# Shaping a minibinder against a bacterial membrane dipeptidase

The target is a bacterial membrane dipeptidase, from an enzyme family that splits dipeptides. The site considered here combines exposed hydrophobic side chains, charged neighbors and the C-terminal end of the chain.

Target sequence: MNSDKHSQLINEIHNESITIDAHFDLLYDVAAQRKLGRKQVIETDHLPNFIKGGWNVIVSSIFLDDADLPEKALRGALNQISCLYREIEESSDKIMLCKTAVDISLAKKSGKIGIMLSFEGVEPLGTDISLLCVFYELGVRMIGLTWSRRNLAGDGCSFNFSEHQMTGGLSEFGLSVIKEAEKLGMIIDVTHINDEGFMDIISHSHQPVIASHSNARVVAKTPRNLTDEQLRKIAASGGVAGINAVSIIASETEKGATTEKLVDHIEHMVSVVGVNHVGLGLDLCDLFNKYSSSDGTDPLSNKTFDILADHGALDELTYALLHRGFGKEDVVKIYGGNMLRVYETVLG

Starting binder, 85 residues: SDEEEEREWYERIAEKKIDYVIRLLAEAAEEGIITREEAEELFREFLRNLYARYKKYITFEELKEIARDGREEFEEVFDAIEELQ

All structures and binding outcomes described here come from computation, not measurement.

The binder's first helix runs from target K183 and L184 to a patch around target V102 and L106. The loop that follows meets target K109 and S110, and the second helix passes the target's C-terminus at G348. Each design modifies the current lead, the best binder so far, which is initially the starting sequence.

## The helices near target K183 and its neighbors

The first design makes W9Y in helix 1, where the tryptophan rests against target K183 and L184. This variant is predicted to behave as a severely compromised binder. Y9 finds no lasting contact, and the binder adopts a different pose. The broad indole ring probably provides an anchor that the smaller tyrosine ring cannot.

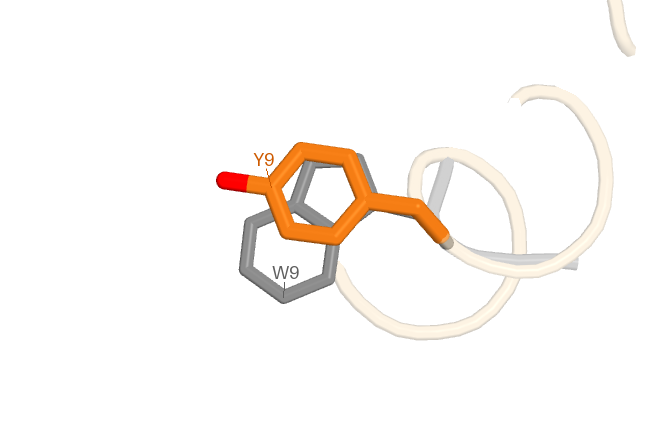
W9Y with the old binder laid onto the new pose, old side chain gray and new orange; target residues, blue in other close-ups, are too distant to be drawn. The close-ups each come from a single predicted structure, whose polar contacts are dashed; the text counts only contacts that most of the models share.

In helix 2, R53P replaces an arginine that lies against target V346 and hydrogen bonds to target Q207 and the E182 backbone. The binder carrying it underperforms the current lead in predicted binding. P53 only grazes target Q207 and T345. Proline cannot donate hydrogen bonds and may also distort the helix.

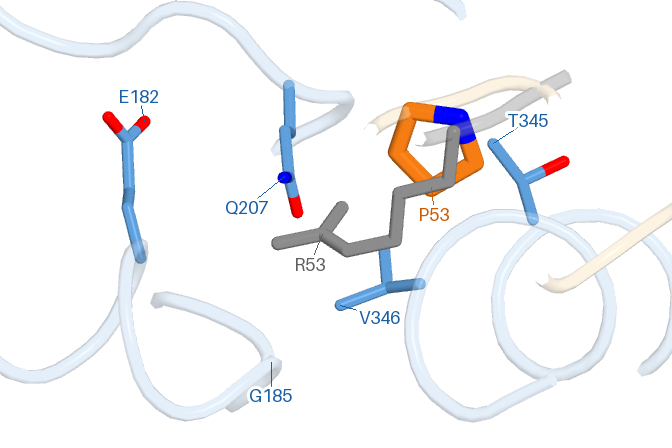
R53P beside target E182, Q207, T345 and V346.

K17R changes a helix 1 lysine that lightly touches target Y136, L184, G185 and L347. In this variant, the modelled interaction is greatly weakened. R17 forms a salt bridge with target E137, while binder R53 loses its packing against target V346. The charge is conserved, but the bulkier group may favor a new partner at the expense of the wider fit.

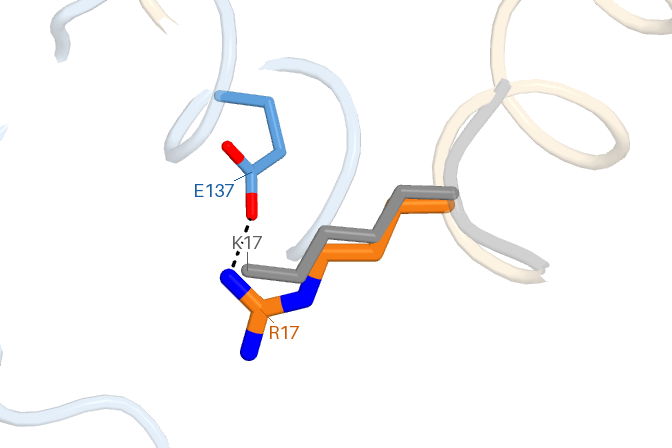
K17R and target E137, with the old binder laid onto the new pose.

## Around target V102 and L106

L25D+L42K alters binder L25, which sits against target V102, and binder L42, which skims target V102, S105 and L106. The variant is predicted to be a much poorer binder, and it cannot be placed reliably on the target. Burying charges beside a hydrophobic patch is a likely cost, though the effects of the two substitutions cannot be separated.

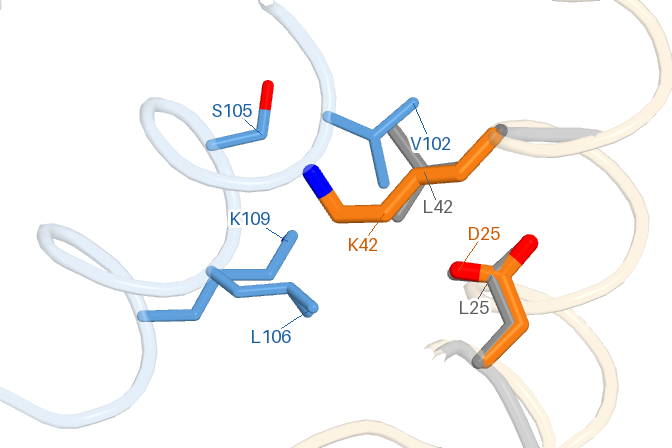
L25D+L42K laid onto the earlier design's pose, with target V102, S105, L106 and K109.

K17A+L25F shortens the lysine near target Y136 and L347 and enlarges the leucine on target V102. This design falls far short of the current lead in computed binding. No dependable pose emerges, so contacts cannot explain the result. Crowding by phenylalanine and loss of the lysine's reach are both possible.

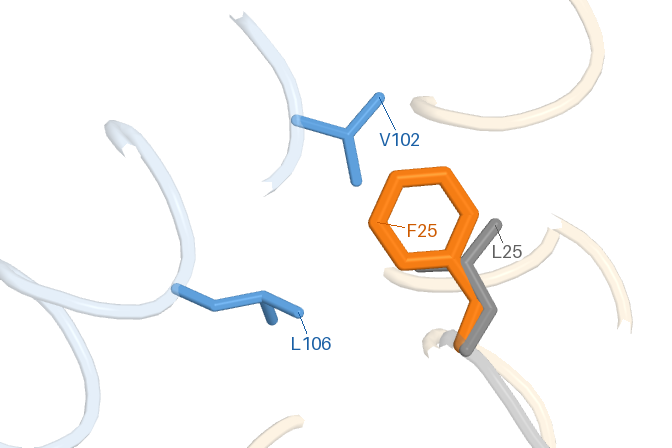
L25F laid onto the earlier design's pose, with target V102 and L106.

I13V+A28L changes an isoleucine in glancing contact with target K183 and an alanine resting on target L106. The predicted interaction is sharply weakened, again without a well-defined pose. Alanine lets a helix approach a surface closely, so leucine may be too large here, but valine's lower preference for helices could also contribute.

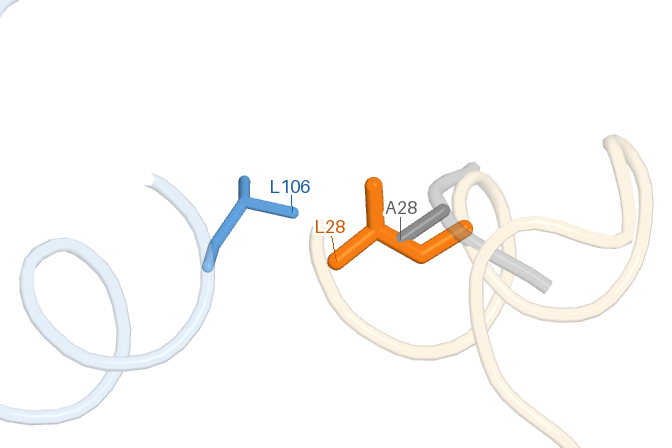
A28L beside target L106.

In the binder's loop, I33V removes one carbon from a side chain lying against target K109 and S110. The variant behaves in the model as a far weaker binder. The pose shifts, and V33 meets target L74 and R75 instead. Isoleucine's extra reach may help hold the loop against the aliphatic part of target K109.

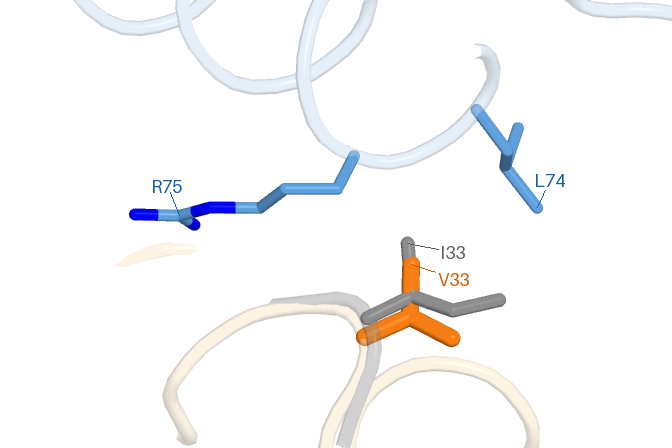
I33V with target L74 and R75, the old binder laid onto the new pose.

## Between target L106 and the C-terminus

A28I+R53K changes the alanine on target L106 and the arginine contacting target E182, Q207 and V346. The resulting binder is expected to underperform the current lead by a wide margin. I28 still meets target L106, and K53 keeps target Q207 and V346 but lacks the bond to E182. Binder K17 gains a hydrogen bond to the target L347 backbone, while binder L24 and I33 lose their packing on target V102 and K109, respectively. The branched isoleucine may be wedging that end of the interface open.

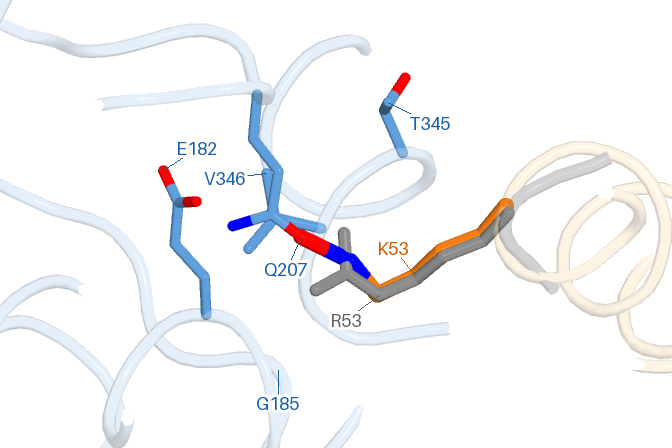
R53K with target E182, Q207, T345 and V346.

F46Y+R53K pairs the same arginine substitution with an added hydroxyl on the ring that lies against target G348. Here the predicted interaction is strengthened, and the design becomes the current lead. Y46 contacts target V102 and hydrogen bonds to the G348 backbone, while K53 retains the arginine's partners. Binder I13 now rests on target L184, and binder K17 bonds to the target L347 backbone. Since R53K also appears in the preceding design, F46Y plausibly helps and A28I plausibly hurts, although neither is tested alone.

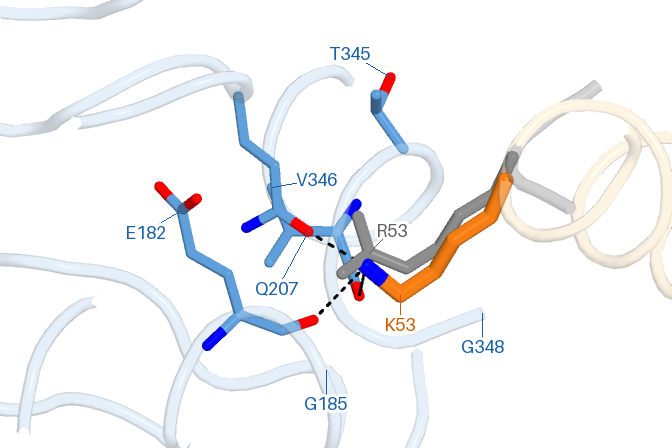
R53K with target E182, Q207, V346 and G348.

## Along helix 1 and into the loop

L24D, made with Y46 and K53 now in place, replaces a leucine nestled among target V102, D103 and L106. The variant is predicted to be a compromised binder. D24 gives up that packing and puts a negative charge near target D103, so lost hydrophobic contact and repulsion probably act together.

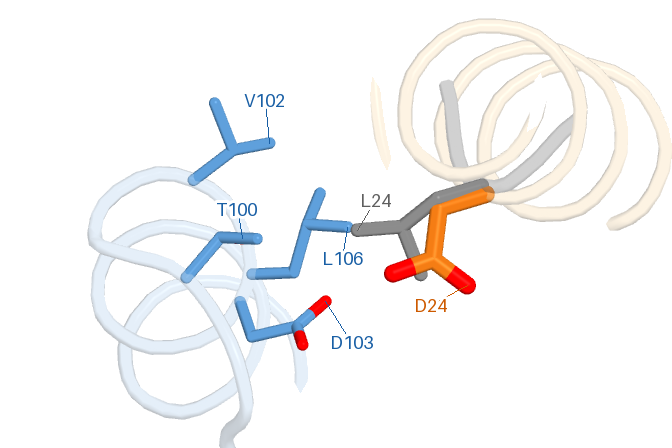
L24D with target T100, V102, D103 and L106.

I13L exchanges the isoleucine on target L184 for its isomer. This binder outperforms the current lead in predicted binding, so L13 is carried forward with Y46 and K53. Leucine meets the same target residue, leaving the gain unexplained by contacts. A better-fitting shape or leucine's stronger helix preference could account for it.

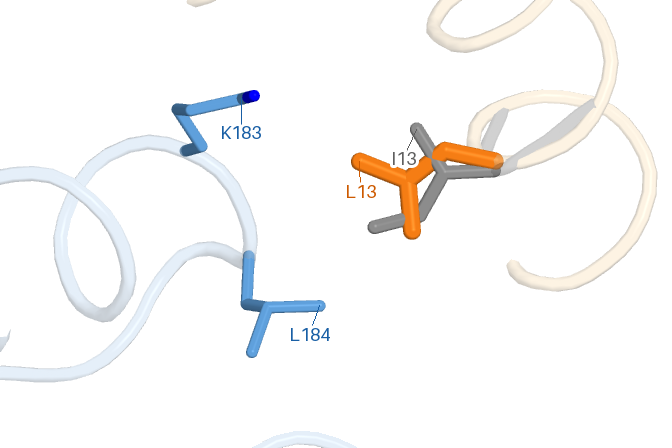
I13L beside target K183 and L184.

K16F+I33M+L42D changes a lysine salt-bridged to target E137, the loop isoleucine on target K109 and S110, and a leucine brushing target S105 and L106. The computed interaction is weakened. F16 trades the salt bridge for packing against target Y136 and E137, M33 keeps only target S110, and D42 pairs with target K109. The new contacts apparently do not repay the losses, though no one substitution can be blamed.

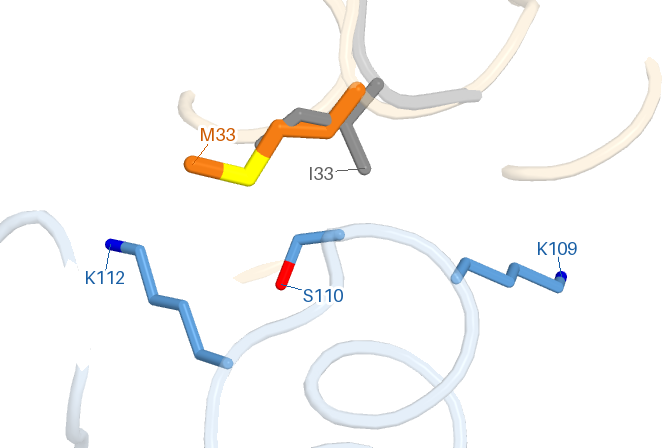
I33M with target K109, S110 and K112.

## Helix 2 beside target Q207

K53P replaces the lysine that bonds to target Q207 and the E182 backbone and leans on target V346. The variant is modelled as a greatly impaired binder. P53 makes no persistent contact, binder K17 and Y46 lose their bonds to the target backbone, and binder L50 comes away from target G348. As with R53P, proline probably costs both polar contacts and regular helix geometry.

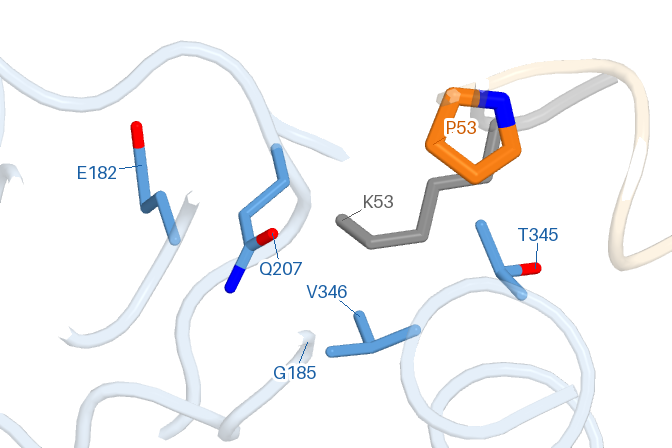
K53P with target E182, Q207, T345 and V346.

## The target surface from K99 to K109

L24F puts an aromatic ring in place of the leucine on target V102, D103 and L106. The design trails the current lead in predicted binding. F24 keeps those partners and reaches target M96, while binder V21 and L42 gain packing on target T100 and L106, respectively. However, binder A28 loses target L106, and binder I34 loses target K109. The ring seems to make room for itself by displacing useful contacts nearby.

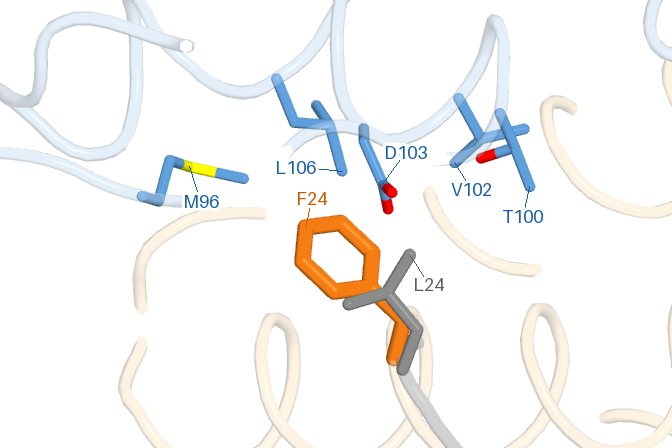
L24F with target M96, V102, D103 and L106.

L24A+A28Q+Y46S changes that same leucine, the alanine on target L106, and the tyrosine spanning target V102 and G348. In this variant, the expected interaction is much weaker. A24 and S46 hardly reach the target, Q28 stays on target L106, and binder K53 loses its bond to target E182. Shrinking two large side chains likely leaves gaps, and the glutamine may add a cost of its own.

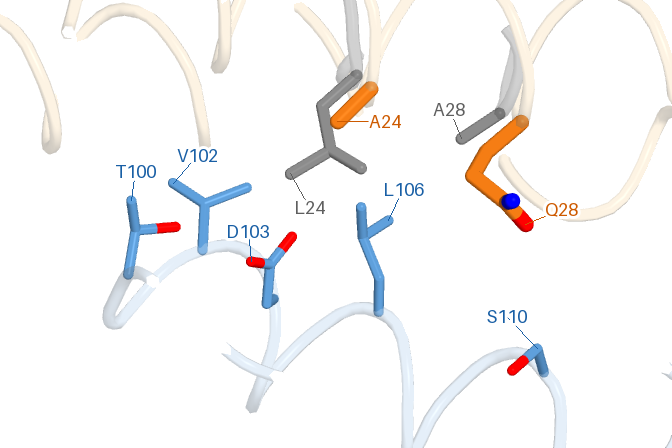
L24A+A28Q with target V102, D103, L106 and S110.

Y20T replaces a tyrosine that covers target K99, T100 and D103 and hydrogen bonds to D103. The variant is predicted to bind far less well. T20 has no stable contact, and binder L24 loses its packing on target V102, D103 and L106. This suggests that Y20 both grips the target and keeps the next helical turn seated.

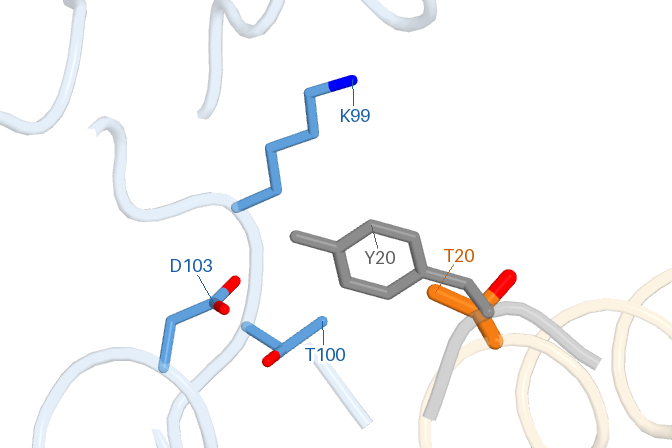
Y20T with target K99, T100 and D103.

I34V+R44L+F74L trims a loop isoleucine touching target L106 and K109, and changes binder R44 in helix 2 and F74 in helix 3, neither of which makes sustained target contact. This binder surpasses the current lead in predicted binding, and all three substitutions are kept. V34 retains only target K109, and binder N49 gains packing on target G348. Binder K17 and Y46 lose their bonds to the target L347 and G348 backbones, and binder L50 leaves G348. These contacts do not readily explain the gain. The binder's own helices may fit together differently, but no individual substitution can be credited.

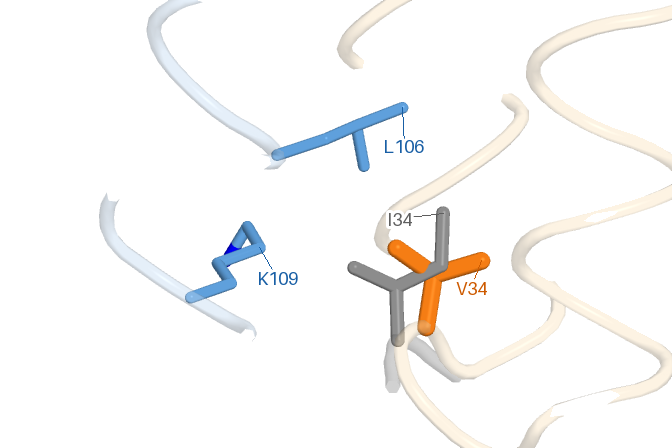
I34V beside target L106 and K109.

## The whole interface

The best design overall carries I13L+I34V+R44L+F46Y+R53K+F74L. It is predicted to bind far better than the starting design, and its interface is modelled with confidence.

Final sequence: SDEEEEREWYERLAEKKIDYVIRLLAEAAEEGIVTREEAEELFLEYLRNLYAKYKKYITFEELKEIARDGREELEEVFDAIEELQ

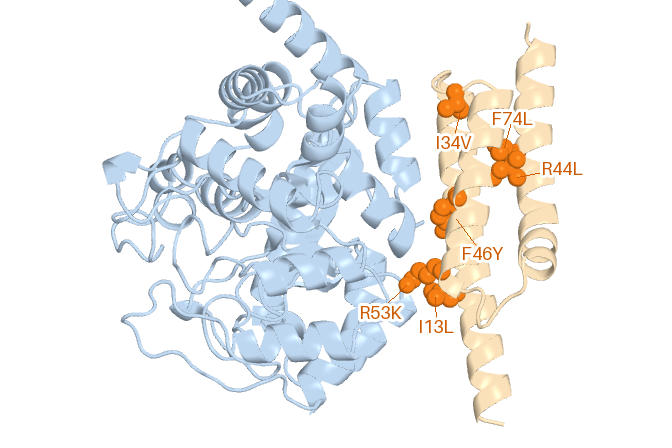
The final complex, with the target pale blue, the binder pale orange and side chains that differ from the start as orange spheres.

The predictions favor closely fitted hydrophobic cover over target V102 and L106, supplied by binder V21, L24, L25 and A28. Leucine suits position 24 better than aspartate or phenylalanine. Leucine at 25 and a small residue at 28 also look preferable, though their alternatives appear only in combinations. Large aromatics appear to anchor helix 1, with W9 on target K183 and L184 and Y20 bonded to target D103. Leucine is favored at 13, and isoleucine at 33 against target K109 and S110.

Toward the target's C-terminus, the predictions favor a ring at binder position 46, tyrosine in the best design, and long hydrogen bond donors that reach the target backbone. Binder K53 bonds to target Q207 and the E182 backbone, while binder K17 ends up bonded to target Y136 and the L184 backbone.

The predictions argue against proline at 53, arginine at 17, smaller side chains at 9, 20 or 33, and new charges facing the hydrophobic patch, including an acid beside target D103. They favor side chains that keep the whole binder seated over those that gain a local contact while displacing their neighbors.